The target is a stress-response A/B barrel domain-containing protein from Legionellaceae, and the binder is a minibinder of 74 residues. Everything said below about structure and binding was computed by models, and none of it has been measured in a laboratory.

Target sequence: MINHVVVLKFKLNLAESDINSALNQLGNLQEIIPSIKNFSCGSNCSPEQLNKGFTHAFVMTFDDLKGRDLYLEHPEHKRIATEVLVPMLENGLESVVVIDYQSK

Starting design: SKKELKKLKRQAKRLAKRLNALSKQLQKLKKKLKKLKGGPGAGKVERKIKRVKEQMIDVFSEYYRVNREIRKYQ

Structure prediction before any mutation:
Amino acid sequence: MINHVVVLKFKLNLAESDINSALNQLGNLQEIIPSIKNFSCGSNCSPEQLNKGFTHAFVMTFDDLKGRDLYLEHPEHKRIATEVLVPMLENGLESVVVIDYQSK
Amino acid sequence: SKKELKKLKRQAKRLAKRLNALSKQLQKLKKKLKKLKGGPGAGKVERKIKRVKEQMIDVFSEYYRVNREIRKYQ
Repeated sequence: MINHVVVLKFKLNLAESDINSALNQLGNLQEIIPSIKNFSCGSNCSPEQLNKGFTHAFVMTFDDLKGRDLYLEHPEHKRIATEVLVPMLENGLESVVVIDYQSK
Repeated sequence: SKKELKKLKRQAKRLAKRLNALSKQLQKLKKKLKKLKGGPGAGKVERKIKRVKEQMIDVFSEYYRVNREIRKYQ
């Protein structure tokens, strides 16, 4: 199982409902990209103050690297990433951290 | 090579900056379109919005491709 973990720094003046709507558009890709096995997202609720200004995260899961690549290369993923998410981020792609790992 | 890896990293950084600049341009165009409310010039602004969106997808695709090449050095 592959876990695609994405941490995002959204602009400070955005309503939480607008951020949730944007992340839900990614989650809705499960309806058209069969390789997405699970999706979750949320705002930072860690008390440790180690988020480094990043405000939200989402996680997608895939059976393998091939399924993860099908998502990354999918036209609808690219459209949502560029037209919806990037404009909402504090500093474009510099406000995104991505780690993909295989579950042990 | 170390030289090719440095070139790829510079390219990725330029692409990320360009995507951010296009995103700002898109937001300005969307605001302009809203103010026009279908009046004179709205069609021209809509066509420019479409071109900017296409450019953003192209830049994002190239950014992803370049970073896949960078990963081969890891």

The binder was modelled as two long helices joined by a glycine-rich turn, and both helices lay against the target. On the first helix, Leu19 rested on the target's Val86 and Leu93, Asn20 hydrogen-bonded to Asn91 and touched Gly92, and Ser23 and Gln27 both sat against Pro87. On the second, Lys53 formed a salt bridge with Glu83, Met56 lay on Thr82, and Phe60 filled a patch made by His77, Lys78, Ala81, Thr82 and Leu93. Further along, Ser61 hydrogen-bonded to Lys78, Tyr63 met Leu93, Tyr64 met Leu72, and Arg68 paired with Asp69. The site therefore mixes greasy patches with charged and polar edges.

The first mutant, Ile57Pro + Tyr63Phe + Tyr64Thr, changed three residues of the second helix. Ile57 had only grazed the target's Lys78, Arg79 and Thr82, while Tyr63 rested on Leu93 and Tyr64 on Leu72. The combination was predicted to destabilize the complex, so the starting design remained the best design so far. Phe63 kept its place on Leu93, but Thr64 lost its partner, and the unchanged Lys53 lost its salt bridge with Glu83, even as Leu19 gained contact with Thr82. One likely contributor is the proline, which fits poorly inside a helix, though the three replacements were not separated.

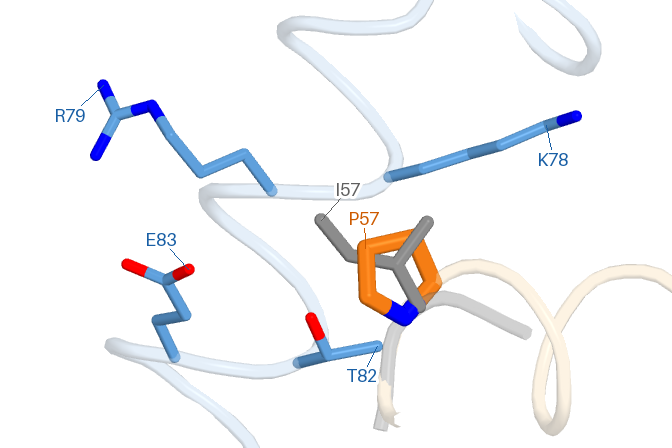
Ile57Pro on the binder, with the old side chain in gray, the new one in orange, and the target's Lys78, Arg79, Thr82 and Glu83 in blue. Dashes in these pictures mark polar contacts in a single prediction; a bond that most other predictions lack is treated as absent in the text.

The next mutant carried a single replacement, Gln27Met, on the first helix, where Gln27 had sat against the target's Pro87. This one was predicted to stabilize the complex, and with Met27 it became the best design so far. Met27 still rested on Pro87, so the list of contacts did not change. A plausible reason is that a flexible, nonpolar side chain is a better companion for a proline ring than glutamine's polar end.

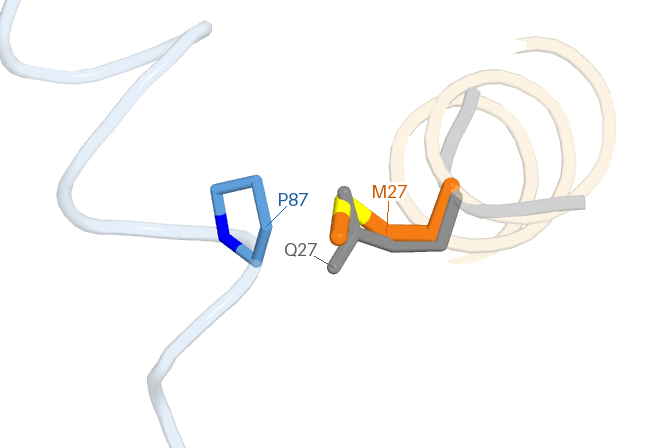
Gln27Met beside the target's Pro87.

Asn20Met + Lys53Leu then altered one residue on each helix. Asn20 had hydrogen-bonded to the target's Asn91 and touched Gly92, and Lys53 had held Glu83 through a salt bridge. The pair was predicted to destabilize the complex strongly and was dropped. Met20 still touched Asn91 and Leu53 still touched Glu83, but the hydrogen bond and the salt bridge were both gone. Neither replacement can be blamed alone; the likely common cause is that nonpolar side chains cannot replace those polar interactions.

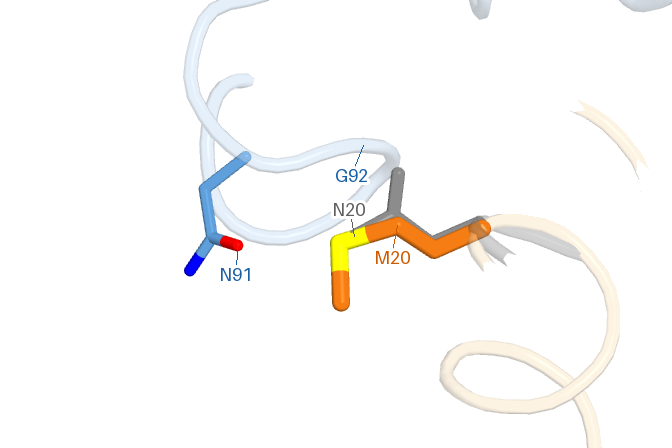
Asn20Met near the target's Asn91 and Gly92.

In Ser23Thr + Tyr63Phe, the first replacement faced the target's Pro87 and the second faced Leu93. Small as these changes look, the mutant was predicted to destabilize the complex by a wide margin, and the best design so far stood. Both new side chains kept their partners, while nearby Asn20 lost its contact with Gly92. Perhaps the extra bulk of threonine crowded a tight spot, but the loss of the tyrosine hydroxyl came with it, so the cause is unsettled.

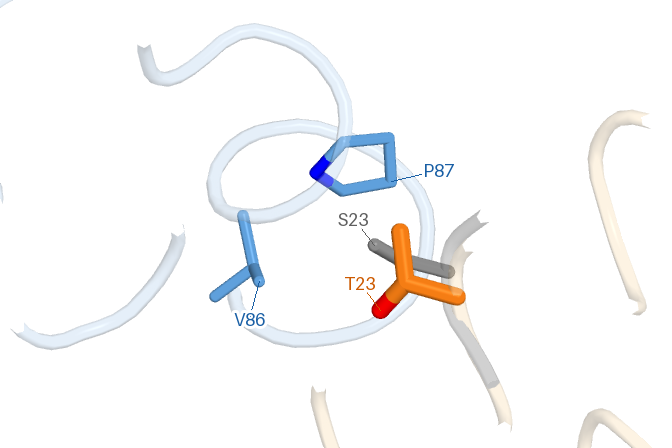
Ser23Thr with the target's Val86 and Pro87.

Tyr64Phe + Arg68Lys + Arg71Lys worked along the far part of the second helix. In the best design so far, Tyr64 touched the target's Leu72 and His77, the binder's Arg68 made a salt bridge with Glu73, and Arg71 sat near the target's own Arg68, positive beside positive. Together the replacements were predicted to leave stability about where it was, and they were not kept. Phe64 made only light contact with the same two residues, and Lys71 had no lasting partner. Lys68 kept the salt bridge, as might be expected when one positive charge replaces another.

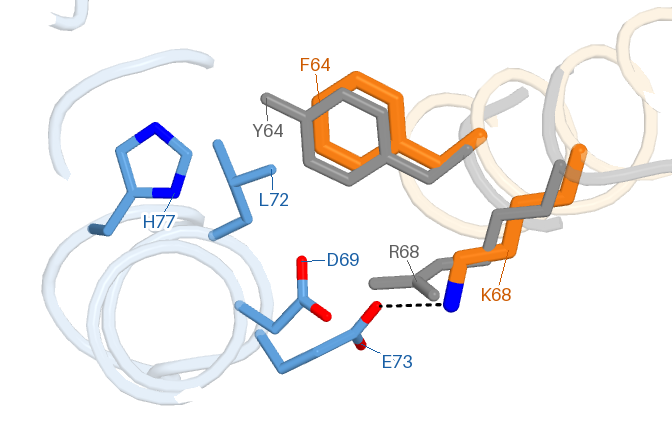
Tyr64Phe and Arg68Lys with the target's Asp69, Leu72, Glu73 and His77.

Asn20Lys + Ser23Ala + Tyr64Gln returned to three positions already seen: Asn20 at the target's Asn91 and Gly92, Ser23 at Pro87, and Tyr64 at Leu72 and His77. The mutant was predicted to stabilize the complex, and all three replacements were carried forward alongside Met27. Lys20 kept the hydrogen bond to Asn91, Ala23 touched Val86 as well as Pro87, and the side chain of Gln64 hydrogen-bonded to the backbone of Leu72. Leu26, itself unchanged, now rested on Glu83. Alanine's small, nonpolar side chain may suit the surface at Val86 and Pro87, but the gain belongs to the trio and cannot be shared out.

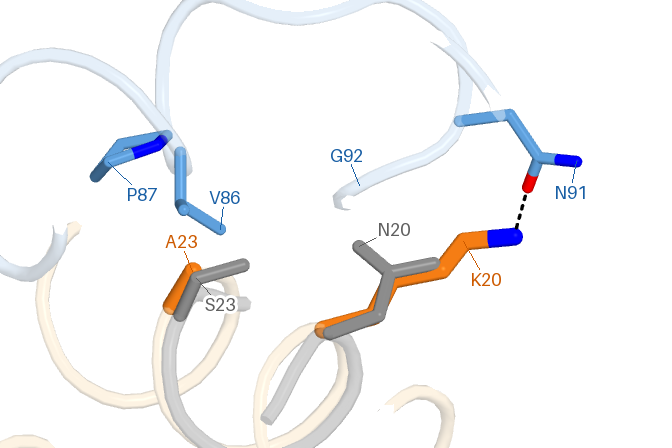
Asn20Lys and Ser23Ala near the target's Val86, Pro87, Asn91 and Gly92.

Leu19Val + Met27Gln shortened a side chain that lay on the target's Val86 and Leu93, and put back the original glutamine at Pro87. It was predicted to destabilize the complex and went no further. Val19 held on to Val86 but lost Leu93, while Gln27 stayed on Pro87. Elsewhere Leu26 let go of Glu83, although Ile57 gained Arg79 and Phe60 gained Leu93. Valine's shorter reach is a reasonable suspect, with the return of glutamine a possible second.

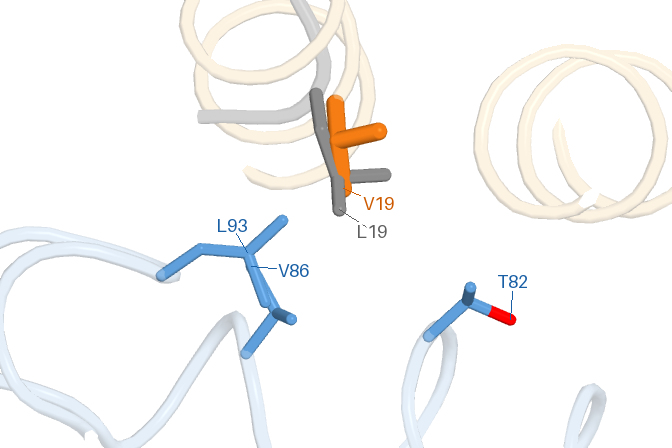
Leu19Val with the target's Thr82, Val86 and Leu93.

Ile57Leu was tested by itself. Ile57 had stayed at the margin, brushing the target's Lys78, Arg79 and Thr82. The replacement was predicted to make little difference to stability, and Ile57 was retained. Leu57 settled more firmly on Lys78, while Leu26 lost its contact with Glu83. The gain and the loss may have roughly cancelled.

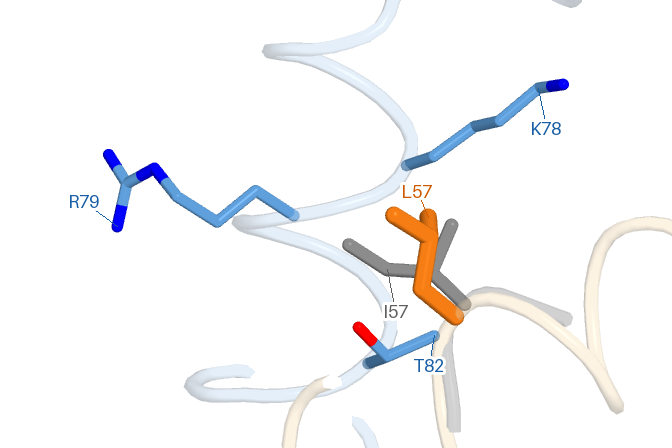
Ile57Leu near the target's Lys78, Arg79 and Thr82.

Lys53Glu + Met56Asn changed two neighbors on the second helix: Lys53, in its salt bridge with the target's Glu83, and Met56, lying on Thr82. The mutant was predicted to destabilize the complex severely, and neither replacement was kept. The model could not place this binder with confidence, so its new contacts cannot be read. Putting a negative glutamate where a lysine had faced Glu83 would be expected to cause repulsion, but the part played by Asn56 remains unknown.

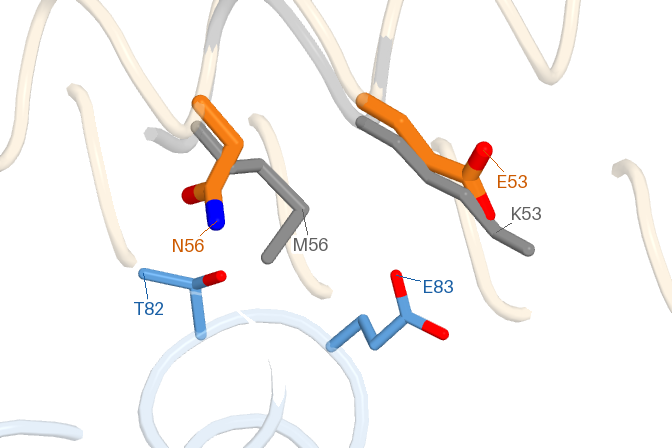
Lys53Glu and Met56Asn, laid onto the earlier design's pose, with the target's Thr82 and Glu83.

Lys20Asn + Met27Tyr + Phe60Tyr touched three contact points at once. Lys20 hydrogen-bonded to the target's Asn91, Met27 lay on Pro87, and Phe60 covered His77, Lys78, Ala81 and Thr82. The result was predicted to destabilize the complex, so the best design so far was unchanged. Asn20 in fact bonded well, to Asn91 and to the backbone of Gly92, and Tyr60 kept all of phenylalanine's neighbors. Tyr27, however, lost Pro87, possibly because its bulky, rigid ring did not fit there.

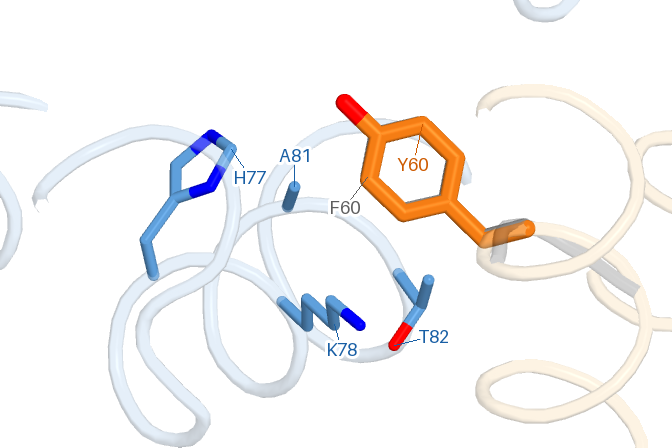
Phe60Tyr with the target's His77, Lys78, Ala81 and Thr82.

Ala23Thr + Arg68Glu combined a larger side chain at the target's Val86 and Pro87 with a reversed charge near Glu73, which Arg68 had been approaching only loosely. This mutant was predicted to destabilize the complex strongly and was set aside. Thr23 kept Pro87 but lost Val86, and Glu68 sat close to Glu73, negative beside negative. Two other contacts vanished, Ala16 with Leu93 and Leu26 with Glu83. The like charges probably hurt, but the threonine may have hurt too.

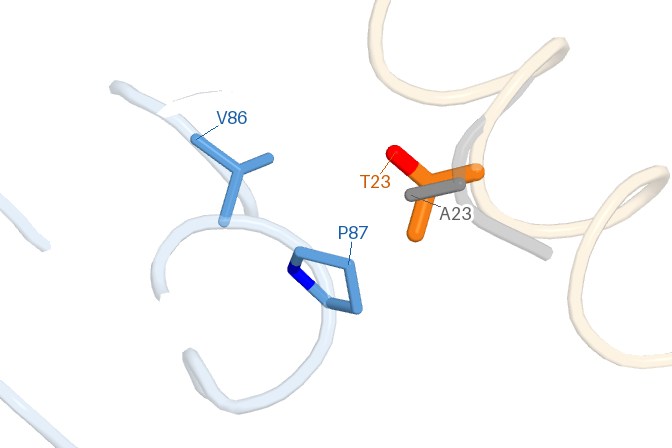
Ala23Thr beside the target's Val86 and Pro87.

Leu19Ala + Met27Phe cut back the side chain on the target's Val86 and Leu93 and placed an aromatic ring at Pro87. It was predicted to destabilize the complex by a large amount, and both original residues stayed. Ala19 only skimmed its former partners, and Phe27 found no stable place on the target. Phe60 picked up Leu93, but Ala23 lost Val86 and Leu26 lost Glu83. Alanine is probably too small to cover the greasy patch that leucine had filled, though Phe27 clouds the comparison.

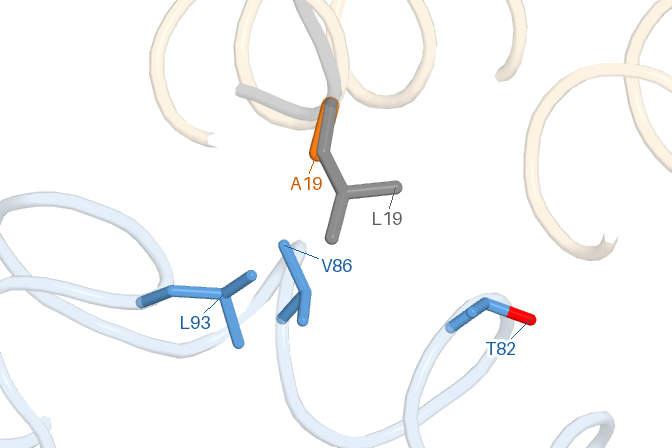
Leu19Ala with the target's Thr82, Val86 and Leu93.

Met27Asn + Lys30Arg changed two residues on the same helix. Met27 rested on the target's Pro87, and Lys30 came only loosely near Glu83. The pair was predicted to stabilize the complex, and both replacements joined the best design so far. Asn27 stayed against Pro87 and its side chain also hydrogen-bonded to that residue's backbone; the side chain of Arg30 hydrogen-bonded to the backbone of Glu83. Ala16 lost Leu93. The two new hydrogen bonds are the likeliest source of the gain, but nothing here shows which mattered more.

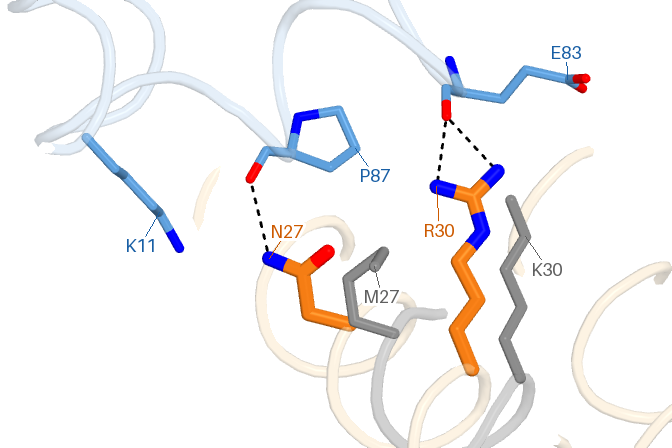
Met27Asn and Lys30Arg with the target's Lys11, Glu83 and Pro87.

Ile57Leu + Tyr63His + Tyr73Phe brought back an earlier replacement beside the target's Lys78, Arg79 and Thr82, and added one at Leu93 and one near the binder's end, where Tyr73 had no steady partner. Stability was predicted to be nearly the same, and none of the three was adopted. Leu57 again lay on Lys78, His63 stayed on Leu93, Phe73 remained unpartnered, and Leu26 lost Glu83. Histidine, also a flat ring, may simply do much of what tyrosine did.

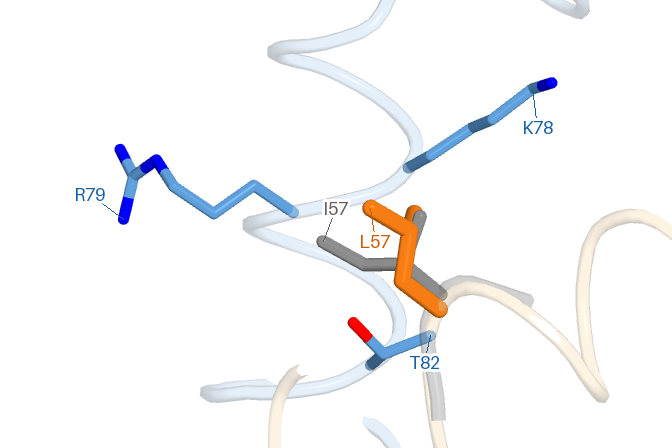
Ile57Leu, in a new background, near the target's Lys78, Arg79 and Thr82.

Arg10Ala + Ser61Thr paired a residue with no lasting contact with one hydrogen-bonded to the target's Lys78. The mutant was predicted to have no real effect on stability, and the best design so far was left alone. Ala10 touched nothing, and Thr61 kept the bond to Lys78. That is what one might expect, since threonine carries the same hydroxyl group as serine.

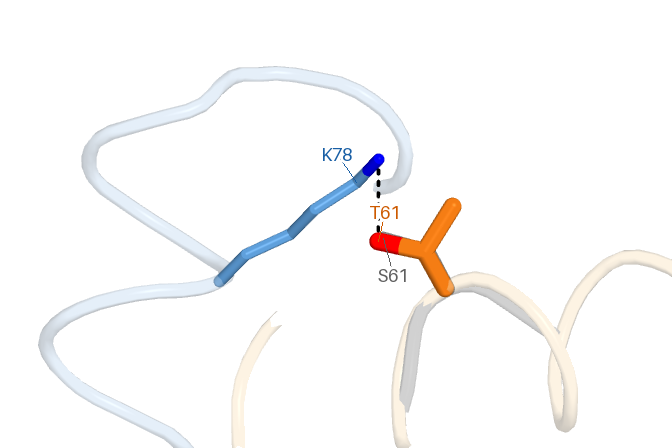
Ser61Thr facing the target's Lys78.

Ile57Val was another single replacement at the margin beside the target's Lys78, Arg79 and Thr82. It too was predicted to leave the complex about as stable as before, and isoleucine stayed. Val57 brushed the same three residues. The two side chains are alike in shape and polarity, and such light contact probably leaves little to gain or lose.

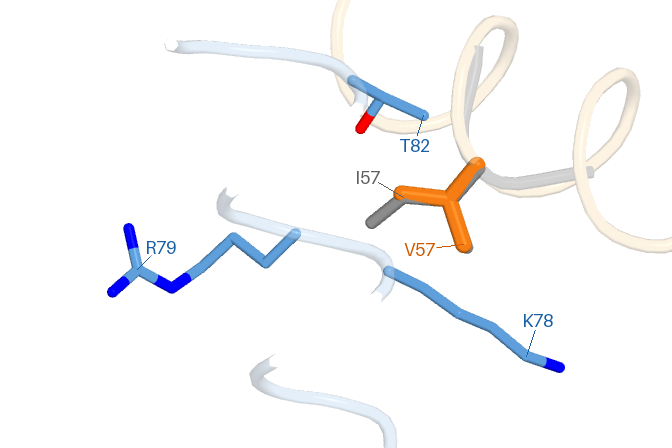
Ile57Val near the target's Lys78, Arg79 and Thr82.

Ala16Met + Gln64Glu enlarged a side chain lying just within reach of the target's Leu93, and gave a negative charge to the residue hydrogen-bonded to the backbone of Leu72. The mutant was predicted to destabilize the complex and was not kept. Met16 nevertheless gained firm contact with Leu93 and Glu94, and Glu64 exchanged its hydrogen bond for a salt bridge with Lys78. On paper these look like fair trades, so the contacts do not explain the loss.

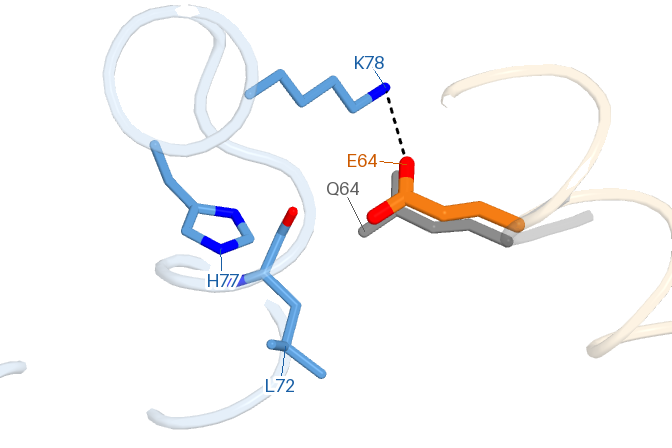
Gln64Glu with the target's Leu72, His77 and Lys78.

Tyr63His + Tyr73Phe repeated two earlier replacements without the one at position 57. Tyr63 rested on the target's Leu93, and Tyr73 had no lasting contact. Once more the predicted stability hardly moved, and both tyrosines were kept. His63 stayed on Leu93 and Phe73 touched nothing, which supports the idea that either ring can serve at position 63.

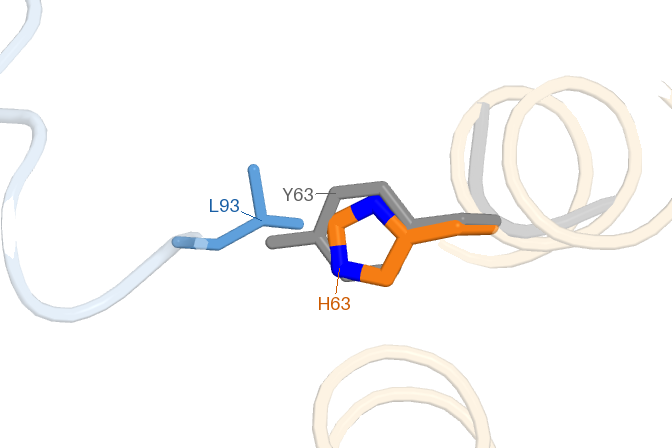
Tyr63His beside the target's Leu93.

Leu26Ile + Tyr63Trp + Arg68Pro changed a residue lying on the target's Glu83, the ring on Leu93, and the arginine loosely near Glu73. The combination was predicted to destabilize the complex, and it was not carried forward. Ile26 shifted from Glu83 to Pro87, Trp63 remained on Leu93, and Pro68 lost contact altogether. Proline in a helix is again a likely problem, but the other two replacements may have contributed.

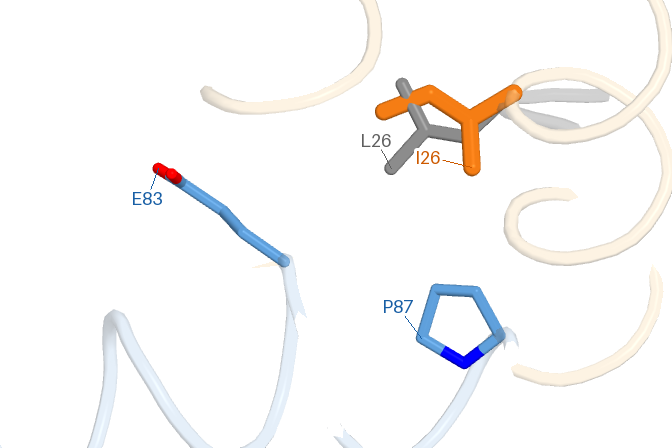
Leu26Ile with the target's Glu83 and Pro87.

The best design overall was therefore the one that carried Met27Asn + Lys30Arg on top of the earlier gains. Compared with the start, it holds Asn20Lys, Ser23Ala, Gln27Asn, Lys30Arg and Tyr64Gln, and it is predicted to form a far more stable complex.

Final design: SKKELKKLKRQAKRLAKRLKALAKQLNKLRKKLKKLKGGPGAGKVERKIKRVKEQMIDVFSEYQRVNREIRKYQ

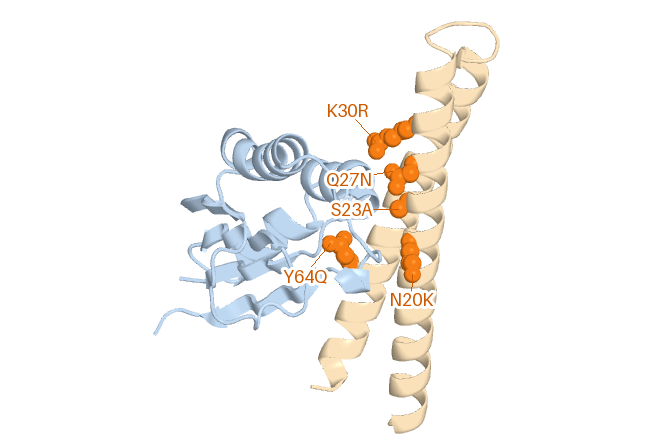
The whole final complex, with the target in pale blue, the binder in pale orange, and the side chains that differ from the start as orange spheres.

What does this target want from a binder? The predictions favor a first helix that is greasy where it meets Val86 and Leu93 and polar at its edges. Position 19 looks best as leucine, since both shorter side chains came with losses, though never alone. Position 20 should keep a polar side chain that can reach Asn91; lysine was part of a gain, and methionine part of a large loss. Position 23 seems to need something small, with alanine favored and threonine present in two large losses. At position 27, methionine improved on glutamine by itself, and asparagine did better still in company with Arg30, whereas the bulky aromatic rings lost Pro87. Arginine at position 30 offers a hydrogen bond to the backbone of Glu83.

On the second helix, the predictions favor a positive charge at position 53, opposite Glu83, with methionine kept at 56 and phenylalanine at 60, although no replacement at these three was tested alone. A hydroxyl at 61 suits Lys78, and serine or threonine will do. Position 63 accepts tyrosine or histidine on Leu93. Glutamine at 64 was part of a gain, and position 68 tolerates arginine or lysine near Glu73. Position 57 matters little as long as it stays isoleucine, leucine or valine. The things to avoid are negative charges facing Glu83 or Glu73, proline within the helices, and extra bulk at position 23. Because many replacements were tried together, these are leanings to test one at a time, and only experiment can show whether the design binds.